# Substitutions in a minibinder against a bacterial C_GCAxxG_C_C family protein

The target is a bacterial C_GCAxxG_C_C family protein.

Target sequence: MSNSNVDKIPKKEILLNEVYQLAFKYEQEHHCCSQCTVAALQEVFQIKSEELFSTSFALGGGLANTCGGTCGALAGGAMIISYFYGRRREEFFKGIPNKKANYLTKELYDRFIQEYGSSLCKDVQKKIFGCSFNFWDEKEKELFEASGGHIDKCPSVVAKTAQWTFKIIKEEMNKSKEKRKGYEDKQRTEN

Starting binder: SREEFLAKKAFVIVGRELLNAASGKDISVIETIDRLNAMSDDERQALFEANRPAVERVQAELRQ

This is the structural model for those sequences.
């Protein structure tokens, strides 16, 4: 508790903590790493899109719970980055290149690889459980849950990934605000 | 420190509840922080002191 005056609120630190807590809790309670990552980021960024939320679902469990594809948390982060910076329909039809979304997603990918060694769901599972699970087998699903799958293991992956994604996007938003402010100041001076 | 961080997080939570009650809206965490940071230091301190029991209760919950 502060001894005297309440200093300014540390916005970035509070929001990083908030996104971690939401993503962790959502994975514990609702499951599906891709959708929980998207949901937490949607709330913190106030993105009101049911289509974004629902289209994240089948990317869960390394694509349709096969565990052979990209970790759902990483896929969810890529979806949110694409929401803000992805190629728009006009750019698509005109062949206009879009480099920003891939740059930012590569930053997320590199950080994820630094932490988990691979982007593949099964490999992430091997790192955090010592094995991977066949989610299409009911007995292996029970072992996954008994191993802490939705108590702390996957919630941690989802929460960390959501935080990295939030930080990357927020830093890019700040860069855009700095450039706009500098341009506006230059315009006034030159007039 | 961790306790200073928890106190500030608790203050944001309480501040959001107050703003939502006054406006009838669901004010975001981001907007809450921005409104608190737009206050003068004296105004922010006065709001904190007026709501200290609630902030301390939320801080204790966050500590667990």
């Amino acid at each position: 508790m502060s001894n005297s005056n309440v200093d300014k609120i540390p916005k970035k630190e509070i929001l990083l903590n908030e996104v971690y807590q939401l993503a962790f809790k959502y994975e514990q309670e609702h499951h599906c790493c891709s959708q929980c990552t998207v949901a937490a980021l949607q709330e913190v960024f106030q993105i009101k899109s049911e289509e974004l939320f629902s289209t994240s679902f089948a990317l869960g469990g390394g694509l349709a719970n096969t565990c052979g594809g990209t970790c759902g948390a990483l896929a969810g982060g890529a979806m949110i980055i694409s929401y803000f910076y992805g190629r728009r329909r006009e750019e698509f039809f005109k062949g206009i290149p879009n480099k920003k979304a891939n740059y930012l997603t590569k930053e997320l990918y590199d950080r994820f690889i630094q932490e988990y060694g691979s982007s593949l769901c099964k490999d992430v599972q091997k790192k955090i459980f010592g094995c991977s699970f066949n989610f299409w087998d009911e007995k292996e699903k029970e072992l996954f849950e008994a191993s802490g799958g939705h108590i702390d293991k996957c919630p941690s992956v989802v929460a960390k990934t959501a935080q990295w994604t939030f930080k990357i996007i927020k830093e890019e938003m700040n860069k855009s605000k700095e450039k706009r402010k500098g341009y506006e100041d230059k315009q006034r001076t030159e007039n | 420190s961790r306790e200073e961080f928890l106190a500030k997080k608790a203050f944001v939570i309480v501040g959001r509840e107050l703003l939502n009650a006054a406006s009838g809206k669901d004010i975001s965490v981001i907007e809450t922080i921005d409104r608190l940071n737009a206050m003068s230091d004296d105004e922010r301190q006065a709001l904190f002191e007026a709501n200290r029991p609630a902030v301390e209760r939320v801080q204790a919950e966050l500590r667990q």

All structures and outcomes here are computed predictions of the interface, not measurements.

## 1. Gln59→Ile

Binder Gln59, in helix 3, has no steady contact with the target. Relative to the running best, here the starting design, Gln59→Ile makes the predicted interaction far weaker. The mutant cannot be placed reliably on the target, and the contacts don't explain why.

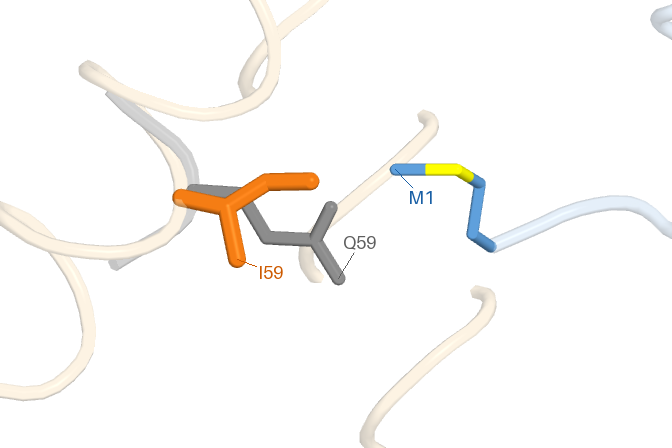
Gln59→Ile overlaid on the earlier pose near target Met1, with the old side chain gray, the new one orange and the target residue blue. These views use one predicted model apiece and draw its polar contacts as dashes; the discussion ignores those that don't recur across predictions.

## 2. Ser28→Ala

The binder is altered by Ser28→Ala in the loop before helix 2, where serine touches and hydrogen-bonds to target Gln46. Its predicted grip is greatly loosened. No dependable binding pose emerges. Alanine lacks the hydroxyl, which may help seat this loop.

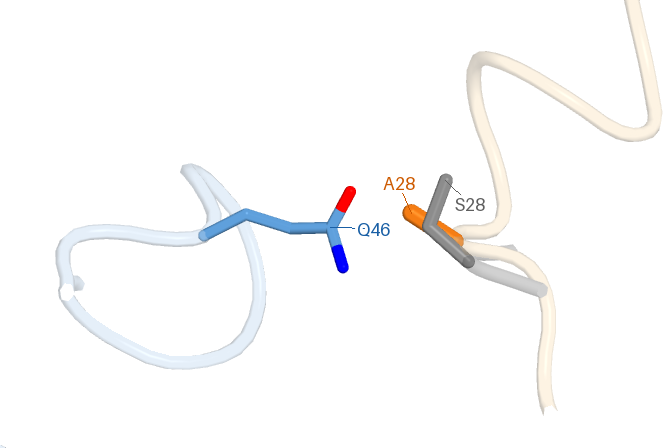
Ser28→Ala overlaid on the earlier pose, beside target Gln46.

## 3. Ile33→Met

Binder Ile33, in helix 2, nestles among target Ile9, Lys11, Ile14 and Leu15. I'd call Ile33→Met a heavy loser for predicted binding. The mutant's placement is uncertain. Methionine is also hydrophobic, but its longer, more flexible chain probably fits this patch less snugly.

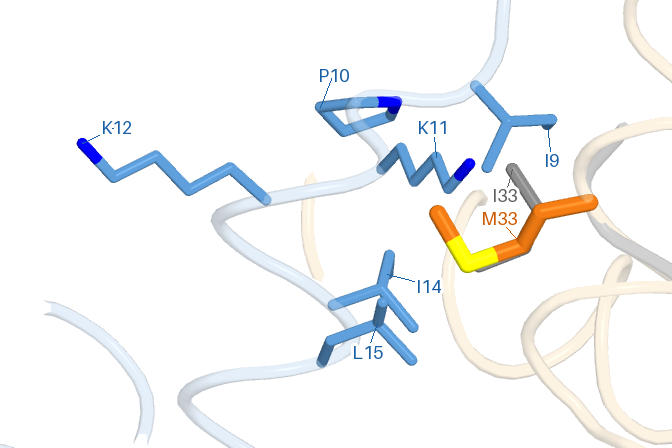
Ile33→Met overlaid on the earlier pose, among target Ile9, Lys11, Ile14 and Leu15.

## 4. Arg52→Trp

Binder Arg52, in helix 3, only grazes target Met1. Relative to the running best, Arg52→Trp makes the modelled interaction much weaker. There is no trustworthy pose to inspect, and so marginal a contact doesn't account for the drop.

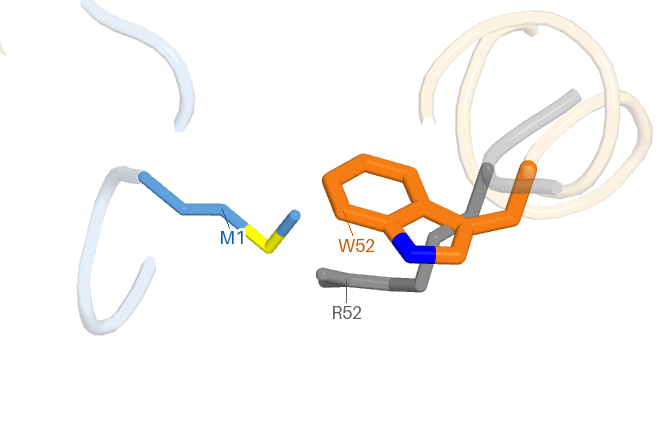
Arg52→Trp overlaid on the earlier pose, near target Met1.

## 5. Ile33→Leu

The binder is altered by Ile33→Leu, at the position touching target Ile9, Lys11, Ile14 and Leu15. Its computed grip loosens sharply, leaving no clear docking arrangement. Leucine matches isoleucine in size but branches one carbon farther out, which suggests that shape matters here as well as hydrophobicity.

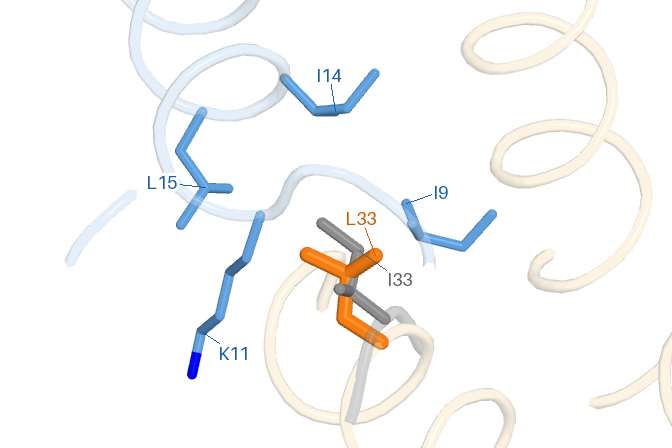
Ile33→Leu overlaid on the earlier pose, with target Ile9, Lys11, Ile14 and Leu15.

## 6. Asn37→Val

Binder Asn37, in helix 2, lies against target Lys8 and Ile9 and hydrogen-bonds to the Ile9 backbone. I'd call Asn37→Val a loser for predicted binding. The pose becomes doubtful, plausibly because valine's side chain cannot hydrogen-bond to the exposed backbone of the target's loop.

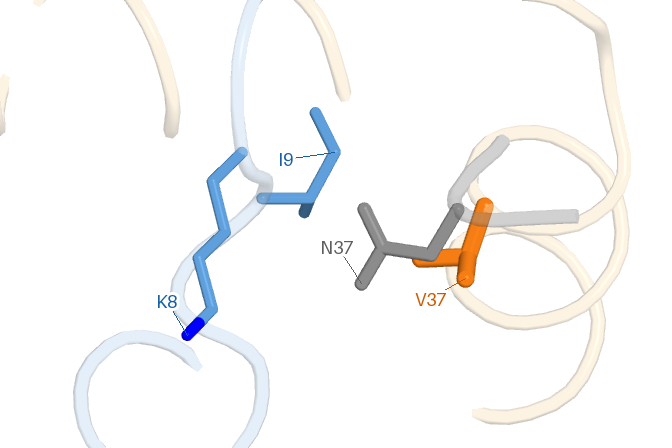
Asn37→Val beside target Lys8 and Ile9.

## 7. Val29→Met

Binder Val29, in helix 2, touches target Leu15. Relative to the running best, Val29→Met makes the predicted interaction far stronger, and the substitution is carried forward.

Met29 keeps the Leu15 contact and also reaches target Glu18. Elsewhere, binder Lys9 shifts its packing from target Asn17 to Glu18, and binder Ile30 picks up target Val44. A longer, uncharged side chain probably covers more of the target's helix.

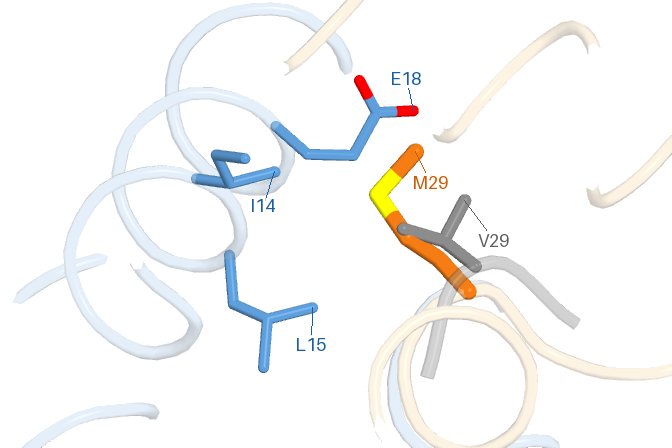
Val29→Met with target Ile14, Leu15 and Glu18.

## 8. Met29→Ile

The binder is altered by Met29→Ile, replacing the side chain that spans target Leu15 and Glu18. Its expected grip is greatly loosened, and its position on the target is unresolved. Isoleucine, like valine, branches close to the backbone and likely lacks methionine's reach.

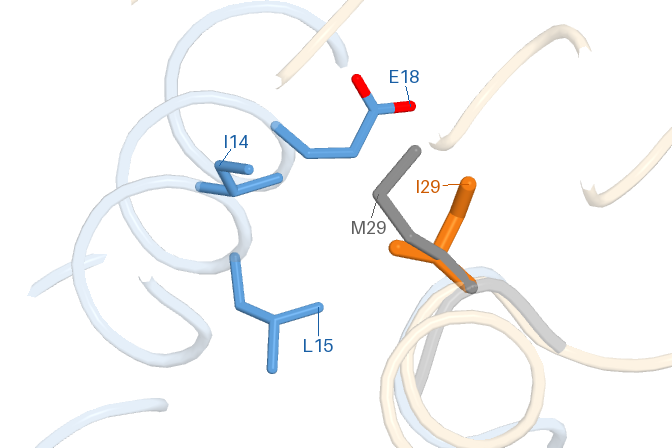
Met29→Ile overlaid on the earlier pose, with target Ile14, Leu15 and Glu18.

## 9. Ser28→Tyr

In the running best, binder Ser28 rests against target Gln46. I'd call Ser28→Tyr a big loser for modelled binding.

Tyr28 touches target Glu43, Gln46 and Lys48, but binder Ile30 leaves target Val44, and binder Asn37 loses a backbone hydrogen bond to target Lys8. The ring may gain its local contacts by nudging helix 2 out of place. Together with the alanine result, this suggests a site for something small and polar.

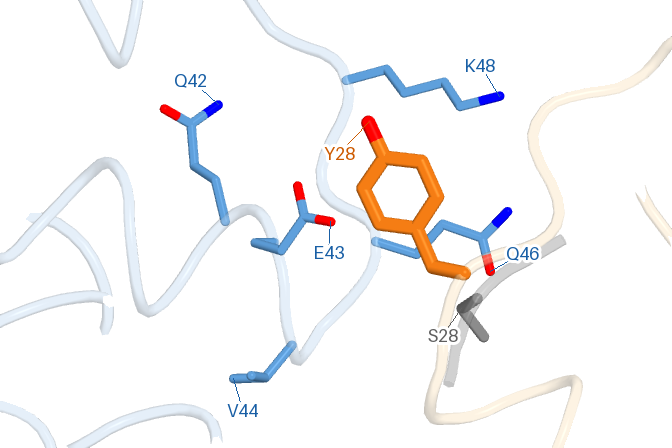
Ser28→Tyr near target Glu43, Val44, Gln46 and Lys48.

## 10. Asn37→Tyr

Binder Asn37 both touches and hydrogen-bonds to target Lys8 and Ile9. Relative to the running best, Asn37→Tyr makes the computed interaction far weaker. No convincing pose results. Tyrosine can hydrogen-bond, but it is probably too bulky to do so where asparagine does.

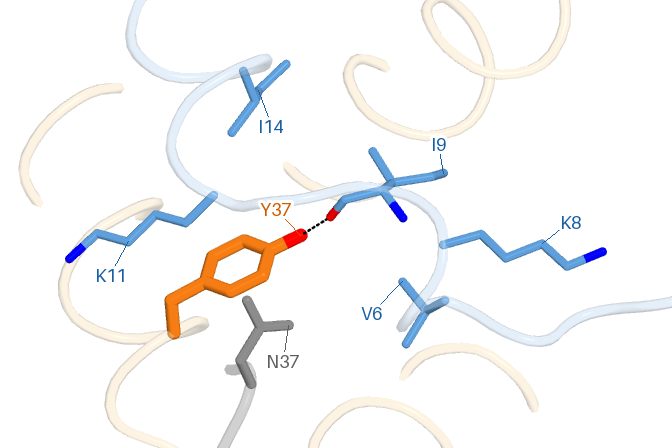
Asn37→Tyr with target Val6, Lys8, Ile9, Lys11 and Ile14.

## 11. Ile30→Glu

The binder is altered by Ile30→Glu in helix 2, where isoleucine contacts target Leu15 and Val44. Its predicted grip is tightened, so Glu30 joins Met29 in the running best.

Glu30 still leans on Leu15 and adds salt bridges to target Lys11 and Lys170. Its methylene groups can pack while its carboxylate meets the lysines. That apparently outweighs losing binder Lys8's contact with target Pro10 and binder Arg16's salt bridge to target Glu43.

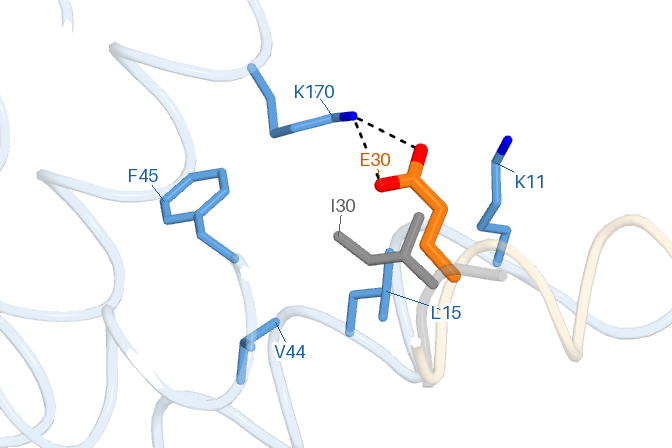
Ile30→Glu among target Lys11, Leu15, Val44 and Lys170.

## 12. Lys9→Tyr

Binder Lys9, in helix 1, hydrogen-bonds to target Asn17 and lies along target Glu18, forming a salt bridge with it. I'd call Lys9→Tyr a loser for expected binding.

Tyr9 touches target Ile14, Asn17 and Glu18 and hydrogen-bonds to Glu18. The broader packing seems not to repay the loss of the charge pair and the Asn17 hydrogen bond.

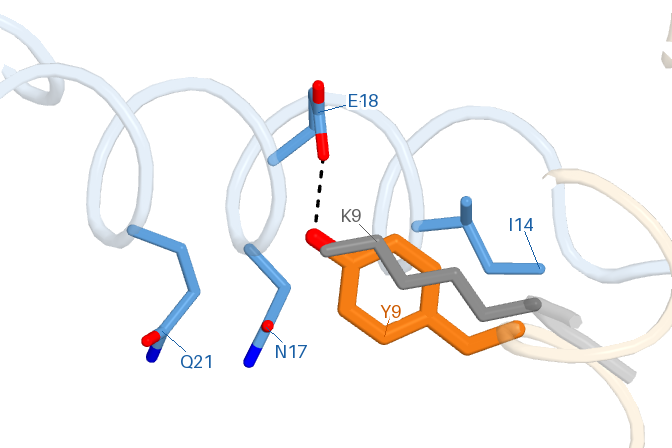
Lys9→Tyr facing target Ile14, Asn17, Glu18 and Gln21.

## 13. Ile33→Tyr

Binder Ile33 still sits among target Ile9, Lys11, Ile14 and Leu15. Relative to the running best, Ile33→Tyr makes the predicted interaction much weaker.

Tyr33 lies against target Ile9, Pro10 and Lys11, hydrogen-bonding to the backbone of Ile9 and Lys11. It no longer touches Ile14 or Leu15, and binder Met29 also loses Leu15. As with methionine and leucine, the likely problem is fit, and new hydrogen bonds don't appear to compensate.

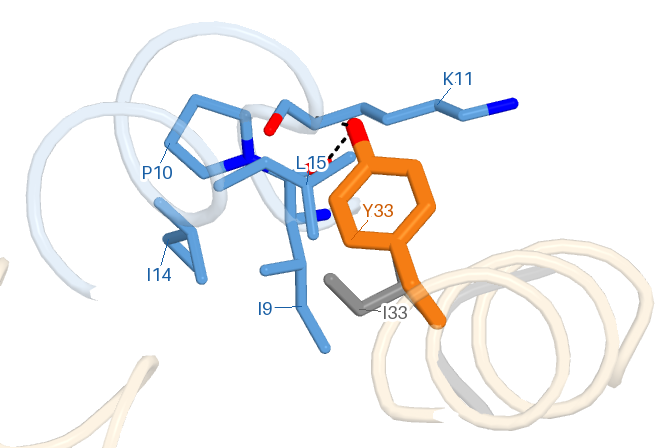
Ile33→Tyr with target Ile9, Pro10, Lys11, Ile14 and Leu15.

## 14. Asp34→Ser

The binder is altered by Asp34→Ser in helix 2, where aspartate forms a salt bridge with target Lys11. Its modelled grip is loosened.

Ser34 hydrogen-bonds to that lysine but carries no charge, and binder Glu30 loses its own bridge to Lys11. The two acids, a helical turn apart, may hold the lysine in place together.

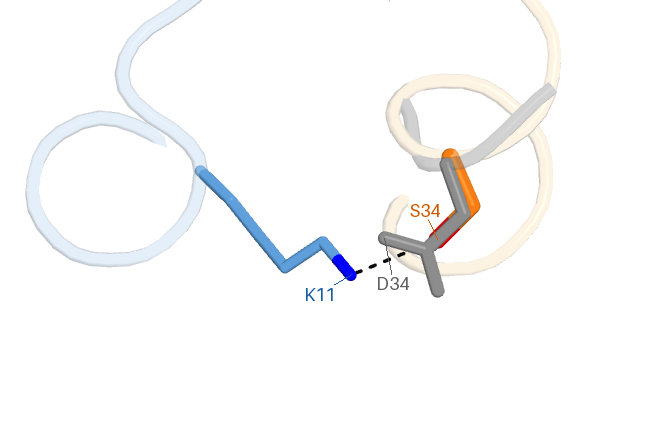
Asp34→Ser beside target Lys11.

## 15. Asp41→Thr

Binder Asp41, in helix 3, sits near the similarly charged target Asp7. I'd call Asp41→Thr about neutral for predicted binding, and it is not carried forward.

Thr41 removes the like-charge pairing and just brushes target Val6. Perhaps water already screens the repulsion, leaving little to gain.

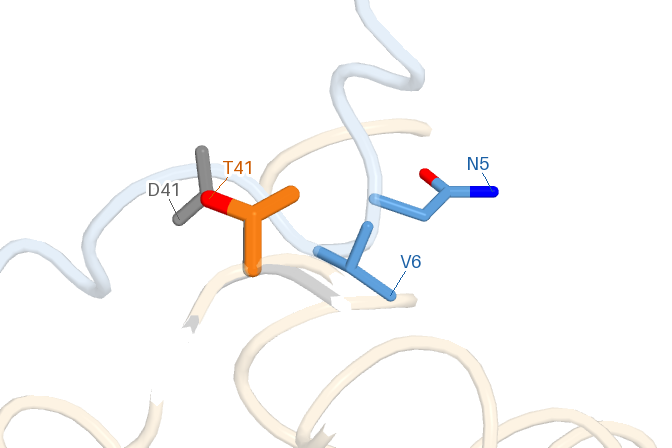
Asp41→Thr near target Asn5 and Val6.

## 16. Lys9→Glu

Binder Lys9 has its hydrogen bond to target Asn17 and its salt bridge to target Glu18. Relative to the running best, Lys9→Glu makes the computed interaction far weaker.

Glu9 keeps the Asn17 bond but loses Glu18. Binder Phe11 and Val12 also come off target Ile9, although binder Lys8 now touches it, and binder Asp26 loses its salt bridge to target Lys48. Repulsion from Glu18 could explain why reversing the charge costs more than removing it with tyrosine.

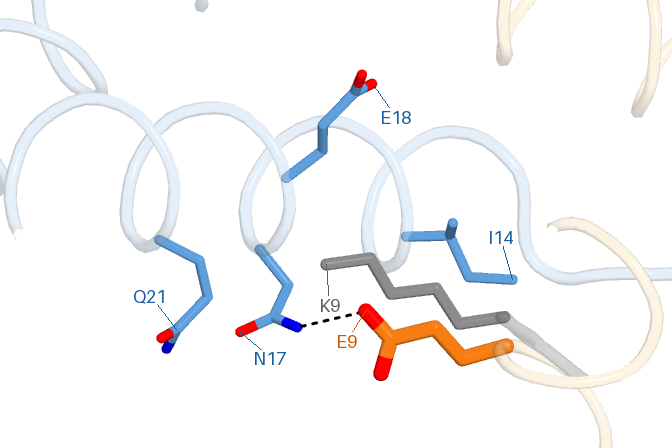
Lys9→Glu facing target Ile14, Asn17, Glu18 and Gln21.

## 17. Asn37→Gln

The binder is altered by Asn37→Gln, lengthening the residue that touches and hydrogen-bonds to target Lys8 and Ile9. Its predicted grip is loosened.

Gln37 retains the packing and backbone hydrogen bond with target Ile9 but loses target Lys8. Binder Phe5 and Lys8 gain target Pro10, and binder Lys9 gains target Ile14, while binder Phe11 and Val12 lose target Ile9. The extra methylene probably shifts how the target's loop sits against the binder.

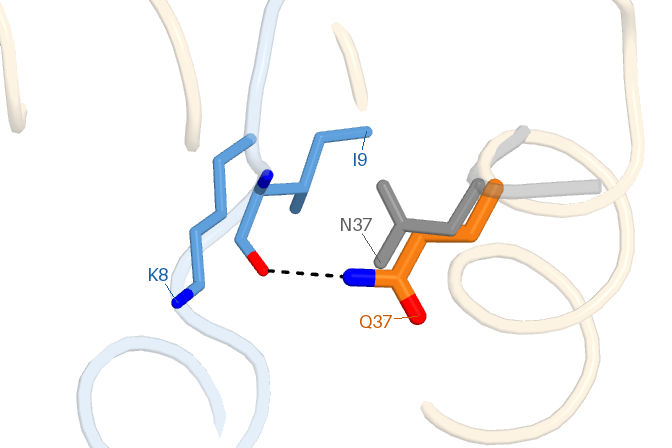
Asn37→Gln beside target Lys8 and Ile9.

## 18. Met29→Glu

Binder Met29 lies across target Leu15 and Glu18. I'd call Met29→Glu a heavy loser for predicted binding.

Glu29 reaches the same residues but brings a negative charge close to Glu18, and binder Lys9 loses its packing against that glutamate. Length alone seems insufficient when the charge is mismatched.

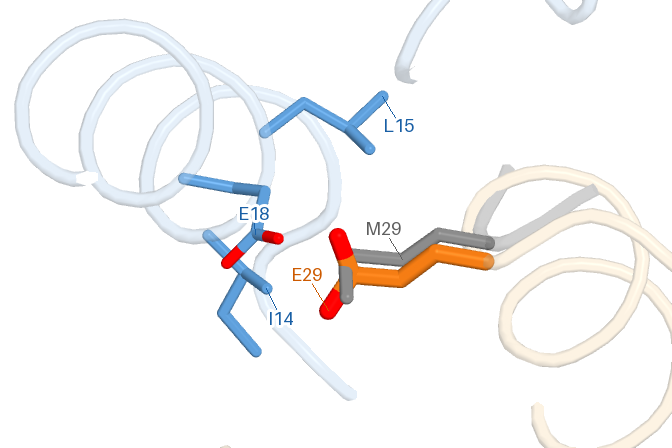
Met29→Glu with target Ile14, Leu15 and Glu18.

## What this target wants from a binder

The best design overall carries Val29→Met and Ile30→Glu. It is predicted to bind far better than the starting design, and its interface is modelled with confidence.

Final binder: SREEFLAKKAFVIVGRELLNAASGKDISMEETIDRLNAMSDDERQALFEANRPAVERVQAELRQ

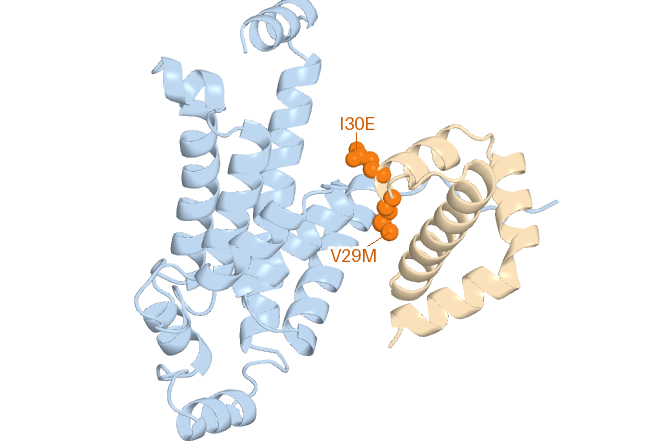
The whole final complex, with the target pale blue, the binder pale orange and the substituted side chains, Met29 and Glu30, as orange spheres.

The predictions favor a closely fitted hydrophobic center on binder helix 2, facing target Ile9, Ile14 and Leu15. Binder position 33 prefers isoleucine, even over leucine. Position 29 prefers long, flexible, uncharged methionine to a β-branched or acidic residue. Binder Phe5, Phe11, Val12, Leu36 and Phe48 extend the packing over target Val6, Ile9 and Ile14, though no mutant tests them.

Around that center, the predictions favor complementary charges: acids at binder positions 30 and 34 for target Lys11, with Glu30 also reaching target Lys170, and lysine at binder position 9 for target Glu18. Placement matters, since glutamate helps at position 30 and hurts badly next door at 29. Against the target's loops, they favor compact polar residues, with binder Ser28 beside target Gln46 and binder Asn37 along the backbone of target Lys8 and Ile9.

On these predictions, avoid acids facing target Glu18, bulky rings at binder positions 28, 33 and 37, and neutral replacements for binder Lys9 or Asp34. Be cautious, too, about treating peripheral positions as free to change: binder Arg52 and Gln59 hardly meet the target, yet the hydrophobic substitution tried at each sharply weakens predicted binding.